The starting design was a 124-residue nanobody modelled against a DnaB helicase-like protein from Murinocardiopsis flavida.

Target sequence: MAPLVVSLESVPAITDPEEAIRSPELAVLSARAHGEENGVVYALYAALMHLDKETGTLYTDYALATLLEPARKQLEDMLATGTYEFQSDFFKRQIAEEVTKGQAESVLLVLDSRGIEVSEEVRERILACTDRDEAEKWIKRAATAQSADELFD

Starting nanobody: QVQLQESGGGLVQAGGSLRLSCAASGRTDSLKATGWFRQAPGKEREFVAAVLSRSGSTYYADSVKGRFTISRDNAKNTVFLQMNSLKPEDTAVYYCAGADNLNGVINPDMYDYWGKGTQVTVSS

In silico complex, binder last:
Amino acid sequence: MAPLVVSLESVPAITDPEEAIRSPELAVLSARAHGEENGVVYALYAALMHLDKETGTLYTDYALATLLEPARKQLEDMLATGTYEFQSDFFKRQIAEEVTKGQAESVLLVLDSRGIEVSEEVRERILACTDRDEAEKWIKRAATAQSADELFD
Amino acid sequence: QVQLQESGGGLVQAGGSLRLSCAASGRTDSLKATGWFRQAPGKEREFVAAVLSRSGSTYYADSVKGRFTISRDNAKNTVFLQMNSLKPEDTAVYYCAGADNLNGVINPDMYDYWGKGTQVTVSS
Repeated sequence: MAPLVVSLESVPAITDPEEAIRSPELAVLSARAHGEENGVVYALYAALMHLDKETGTLYTDYALATLLEPARKQLEDMLATGTYEFQSDFFKRQIAEEVTKGQAESVLLVLDSRGIEVSEEVRERILACTDRDEAEKWIKRAATAQSADELFD
Repeated sequence: QVQLQESGGGLVQAGGSLRLSCAASGRTDSLKATGWFRQAPGKEREFVAAVLSRSGSTYYADSVKGRFTISRDNAKNTVFLQMNSLKPEDTAVYYCAGADNLNGVINPDMYDYWGKGTQVTVSS
């Protein structure tokens, strides 16, 4: 029987605070493997804050000894300051990115439902959008466009 | 247990400087953070500065950034607060505090050990 080997590459990125709370050990490994991915360090922080003081101190010490930079410093700063302002700015940015992604995906869904063909180049352009106002404009146009090119006029 | 003793307070004119010291004794190996707080009459105790034992990272209240510097001498188990460009608004009792964890070092409720405080008075 071969031993079961779990590598860091196989550890999922945990960005959901509820998932991190259910398995704080896995949240530390997730942050070790994926600490630069949006939401991963915040999910770990939320899990640490959910634990009682004794357990939270133990897992915090473990996390700070295990994480790589810049994730270790991010976690240290979140723990030290605990300020809503730091968390709010980070959280606002992450939410805004998710909203824009959802809007871009909605554009593609609308075009597909209407039977309008979208080239790979146009698909990539739509999905790469980071401007919420432009993505909203494209959604409105997708409802009446006769071709994908009409989104960009 | 950890005992904390502040020193270095006094009367100084606006624009002057003071250096506060916090000497720690007892089981000082347990300390994860050391911080300075201050309390003016009729106000709540407020965060001033903190230093983390392991990393040496420092944190400051916005009202003192650029004027105050927290530092640590591990050999003497002493933390210092260098206060420059003092203003009458800095008048308060200054407390040294120590924590066994890193959770919320700007929150006084998260500190386990407290000194008796030292008075700083800045005259106009």

The nanobody sat on a largely helical surface (numbering is sequential along each chain). In CDR1, K32 formed a salt bridge with target D61. In CDR2, S55 and S57 hydrogen-bonded to target E76, and Y59 to target D77. The CDR3 backbone from G104 to I106 hydrogen-bonded to that of target L79 and A80, while binder D112 paired with target K53.

All structures, and all judgements of whether binding rose, fell or held, were computed rather than measured. Each design was built on and compared with the best so far, called the working design.

## Design 1

With S55Y, S57Y and Y59F, affinity was predicted to decrease. The variant could not be placed reliably on the target. The CDR2 serines had bonded to target E76, and tyrosines may have been too long to do so, while F59 lacked the hydroxyl that could engage target D77. The starting design was kept.

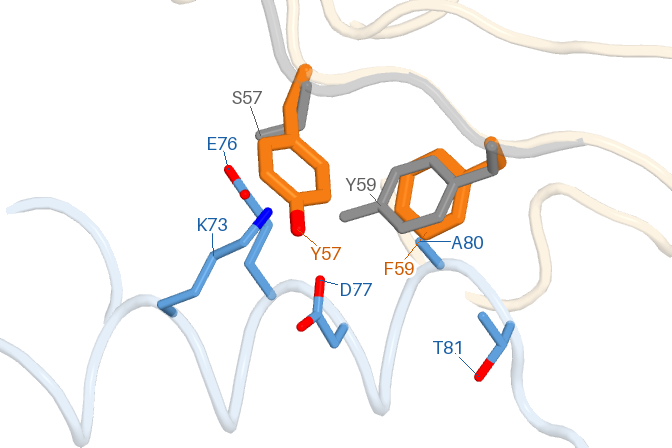
Y59F and S57Y are overlaid on the earlier pose near target K73, E76 and D77, with old side chains gray, new ones orange and target residues blue. These views use one predicted model apiece and draw its polar contacts as dashes; only those that persist from model to model count as bonds in the text.

## Design 2

Under N103H and V105Y, predicted binding was worse. In CDR3, N103 had rested against target M49 and V105 against target A80. No dependable pose emerged to show whether either larger ring was at fault, and neither was retained.

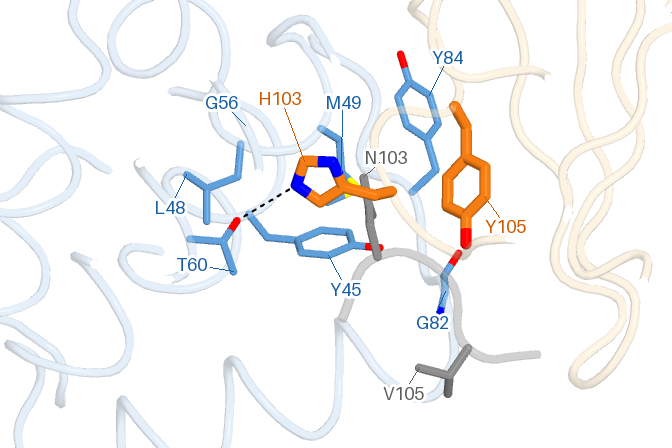
N103H and V105Y are shown with target M49, G82 and Y84.

## Design 3

The L102Y, N103I and V105Y variant seemed, by prediction, to bind more strongly than the working design. L102 had only grazed the target, whereas Y102 lay across target T57, T60, D61 and L64 and hydrogen-bonded to D61. I103 offered target M49 a nonpolar partner and reached G82 and T83. Y105 kept the backbone bond to target A80, covered L79 and bonded to the backbone of E76.

Tyrosine plausibly suited these sites because its ring covers nonpolar surface while its hydroxyl finds a polar partner. No replacement could be credited alone, but V105Y was evidently tolerable in this company, unlike in design 2. All three were carried forward.

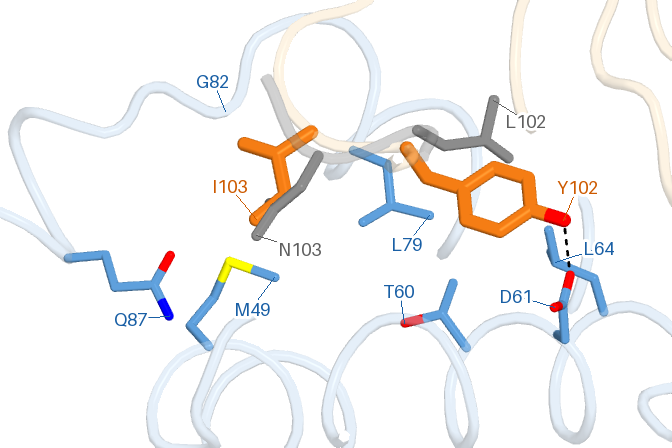
L102Y and N103I are shown with target M49, T60, D61 and L64.

## Design 4

For binding, S55K, Y102R and G104T were predicted to be strongly detrimental. No trustworthy pose was found. Although lysine and arginine might have complemented target E76 and D61, the replacements removed a short hydrogen-bonding side chain and a well-seated ring. Threonine also added branching where the binder backbone met target L79 and G82. The variant was discarded.

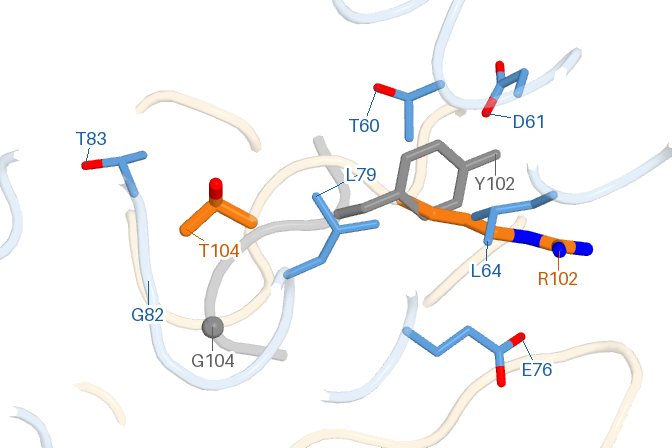
Y102R and G104T are shown with target D61, L64, L79 and G82.

## Design 5

There was reason to expect that R54T, I103V and Y105N made binding weaker. R54 had leaned on target L64 and A65, but T54 only brushed D61. V103 still reached target M49. N105 preserved the backbone bond to target A80 but lost the contacts with L79 and E76. Shorter side chains at 54 and 105 probably left surface uncovered, and the working design stood.

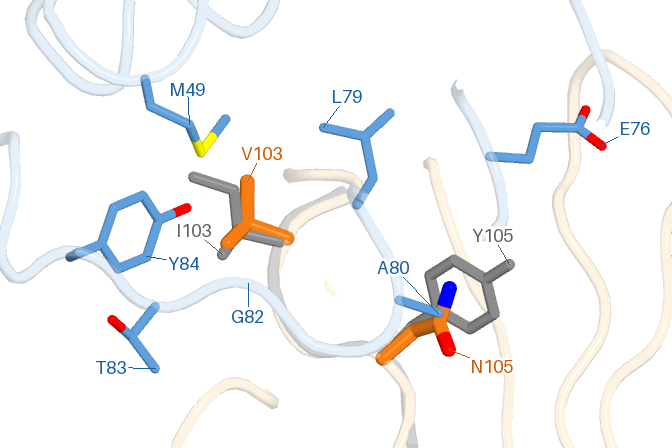
I103V and Y105N are shown with target M49, E76, L79 and A80.

## Design 6

With K32P and G104R, affinity was expected to fall sharply. The binder's placement became uncertain. Proline could not reproduce the salt bridge from K32 to target D61, and arginine may have crowded the backbone pairing at target L79. Neither was adopted.

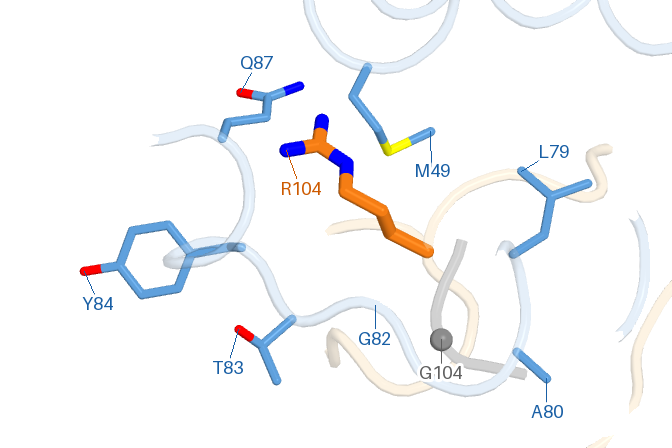
G104R is shown with target L79, A80 and G82.

## Design 7

Under R54D and G104M, modelled binding was far worse. No reliable arrangement was obtained. Aspartate in CDR2 would have brought negative charge near target D61, while methionine added bulk where glycine had closely approached target L79 and G82. Either could have been responsible, and both were dropped.

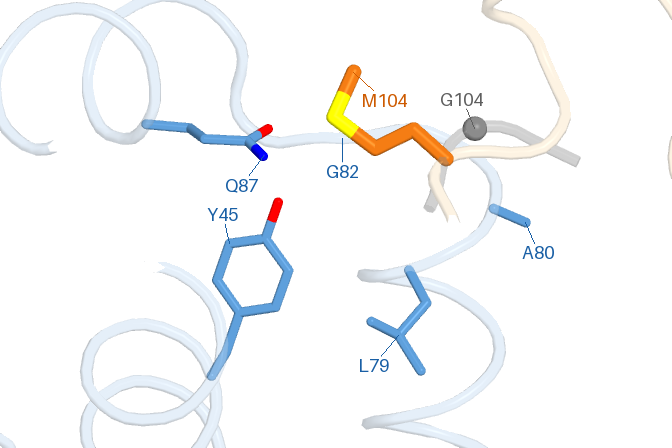
G104M is shown with target L79, A80 and G82.

## Design 8

The R54Y, S57F and Y59W variant was predicted to bind much less strongly than the working design. Its pose was unresolved. Phenylalanine could not replace the hydrogen bond from S57 to target E76, and so much aromatic bulk may have prevented CDR2 from settling against the target. The working design was unchanged.

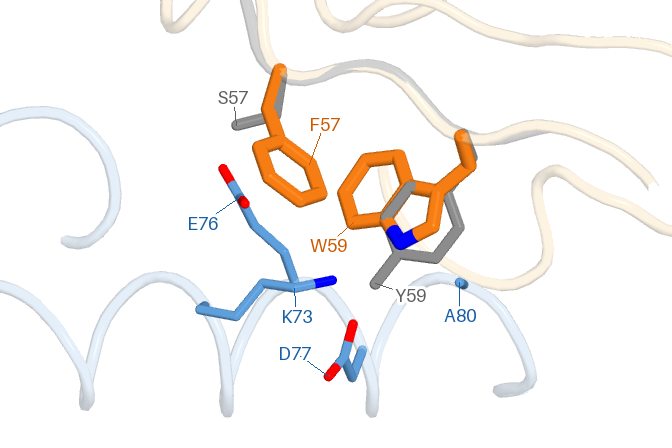
Y59W and S57F are overlaid on the earlier pose near target K73, E76, D77 and A80.

## Design 9

For binding, K32R was computed to be beneficial. Like lysine, arginine touched target T57 and formed a salt bridge with D61, but it also pressed against that aspartate. Its broad, flat guanidinium group probably fitted the site better. This lone replacement outweighed lost contacts from binder R54 to target A65 and from G104 to target G82, and was kept.

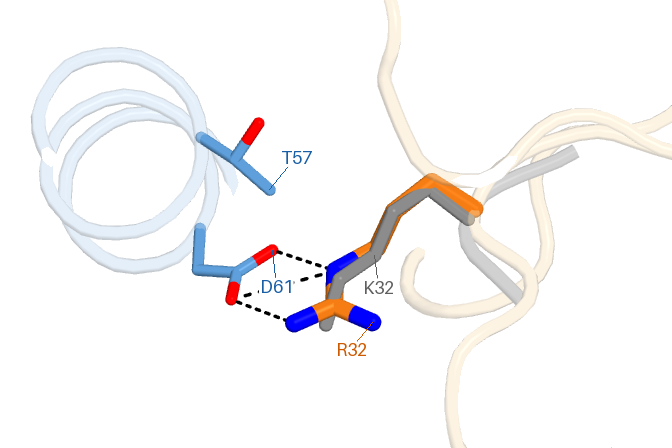
K32R is shown with target T57 and D61.

## Design 10

S30I and Y59A were expected to make binding stronger. Position 30 in CDR1 had no lasting target contact before or after. Y59 by then only skimmed target K73 and D77, and alanine made no persistent contact. Elsewhere, binder D100 gained a salt bridge with target K53, while Y105 lost some contact with target E76. Any benefit appeared indirect, since the replaced residues' contacts did not explain it. Both were carried forward.

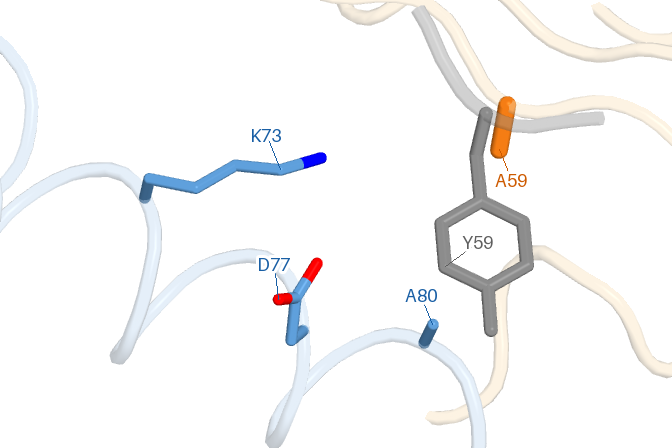
Y59A is shown with target K73, D77 and A80.

## Design 11

With A59Y, N101S and G104N, predicted affinity decreased greatly. The restored Y59 bonded to target D77, S101 still touched target K53, and N104 kept the backbone bond to target L79. However, binder Y105 lost its hydrogen bonds to target E76 and A80, and R32 sat less snugly on D61. A side chain at 104 may have disturbed the neighbouring loop. The variant was set aside.

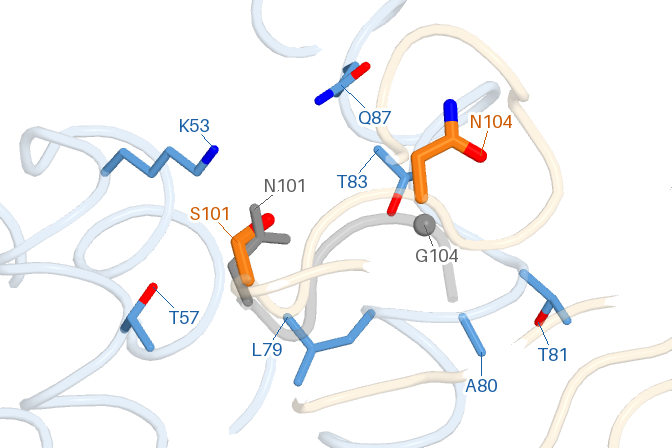
G104N and N101S are shown with target K53, L79 and A80.

## Design 12

Under S57T and G104N, computed binding was much worse. No convincing pose remained. Threonine retained a hydroxyl that might have reached target E76, which made the loss of glycine beside target L79 the likelier, though unproven, cause. Neither was kept.

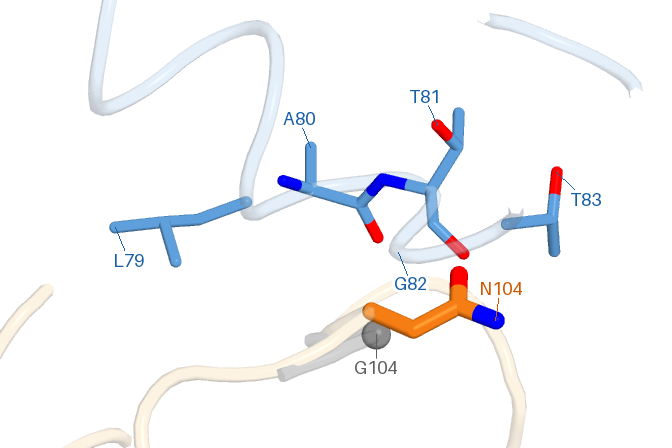
G104N is overlaid on the earlier pose near target L79, A80 and G82.

## Design 13

The N101S and G104N variant appeared in the model to bind far less strongly than the working design. S101 stayed against target K53, and N104 kept its bond to target L79 while adding contact with T81 and G82. These contacts did not explain the decline, but the result showed that the loss in design 11 did not require A59Y. The working design stood.

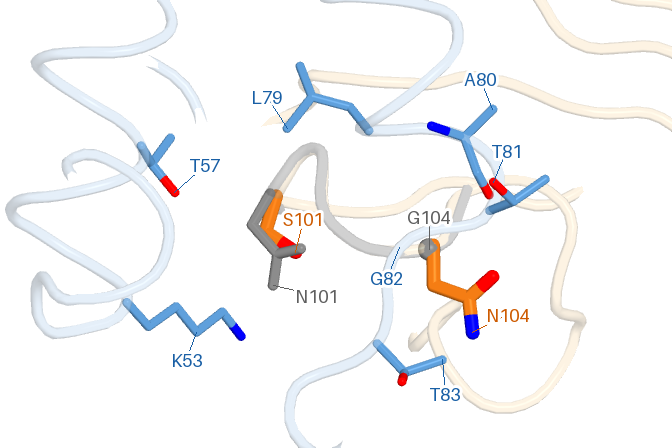
G104N and N101S are shown with target K53, L79, T81 and G82.

## Design 14

For binding, N101S, G104N and I106L were predicted to be highly detrimental. S101 and N104 again met target K53 and L79. L106 preserved the backbone bond to target A80 but lost isoleucine's contact with T81, and binder Y105 lost its bond to target E76. Leucine thus did not rescue the other replacements, and none was retained.

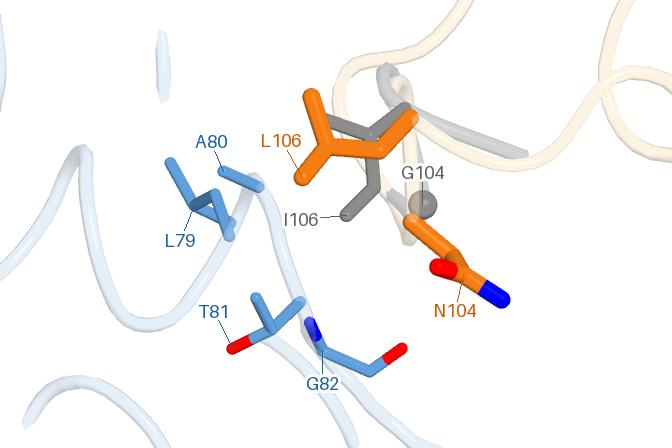
G104N and I106L are shown with target L79, A80, T81 and G82.

## Design 15

There was reason to expect that S55D and S57M made binding much weaker. The complex could not be modelled with confidence. Both serines had bonded to target E76; aspartate would probably repel that glutamate, and methionine offered no hydroxyl. The variant was discarded.

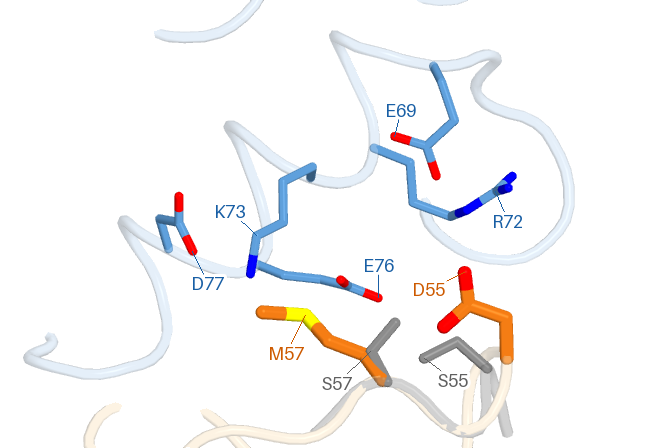
S57M and S55D are overlaid on the earlier pose near target K73, E76 and D77.

## What the predictions favored

Design 10 was best overall, combining S30I, K32R, Y59A, L102Y, N103I and V105Y. Its predicted binding was far better than that of the starting design, with a moderately confident interface.

Final nanobody: QVQLQESGGGLVQAGGSLRLSCAASGRTDILRATGWFRQAPGKEREFVAAVLSRSGSTAYADSVKGRFTISRDNAKNTVFLQMNSLKPEDTAVYYCAGADNYIGYINPDMYDYWGKGTQVTVSS

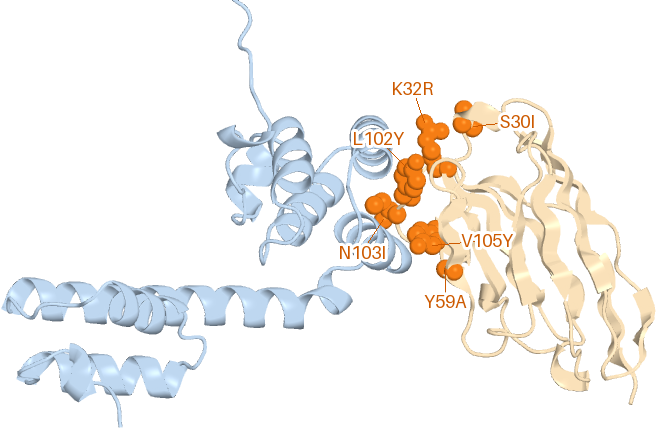
The final complex is shown with the target pale blue, the binder pale orange and side chains differing from the start as orange spheres.

The predictions favored positive charge at target D61, supplied by binder R32 and R54, and negative charge at target K53, supplied by D100 and D112. In CDR3, they favored tyrosines at 102 and 105, combining surface coverage with hydrogen bonds, and isoleucines at 103 and 106 against target M49 and A80. Position 59 did not need a large side chain.

They also favored keeping small hydroxyl side chains at binder 55 and 57 for target E76, and glycine at 104, where the CDR3 backbone began its pairing with target L79 and A80. Every variant that replaced either serine fared worse, and every one that replaced G104 fared far worse. Although these changes were never tested alone, the predictions argued against adding bulk or charge at those positions.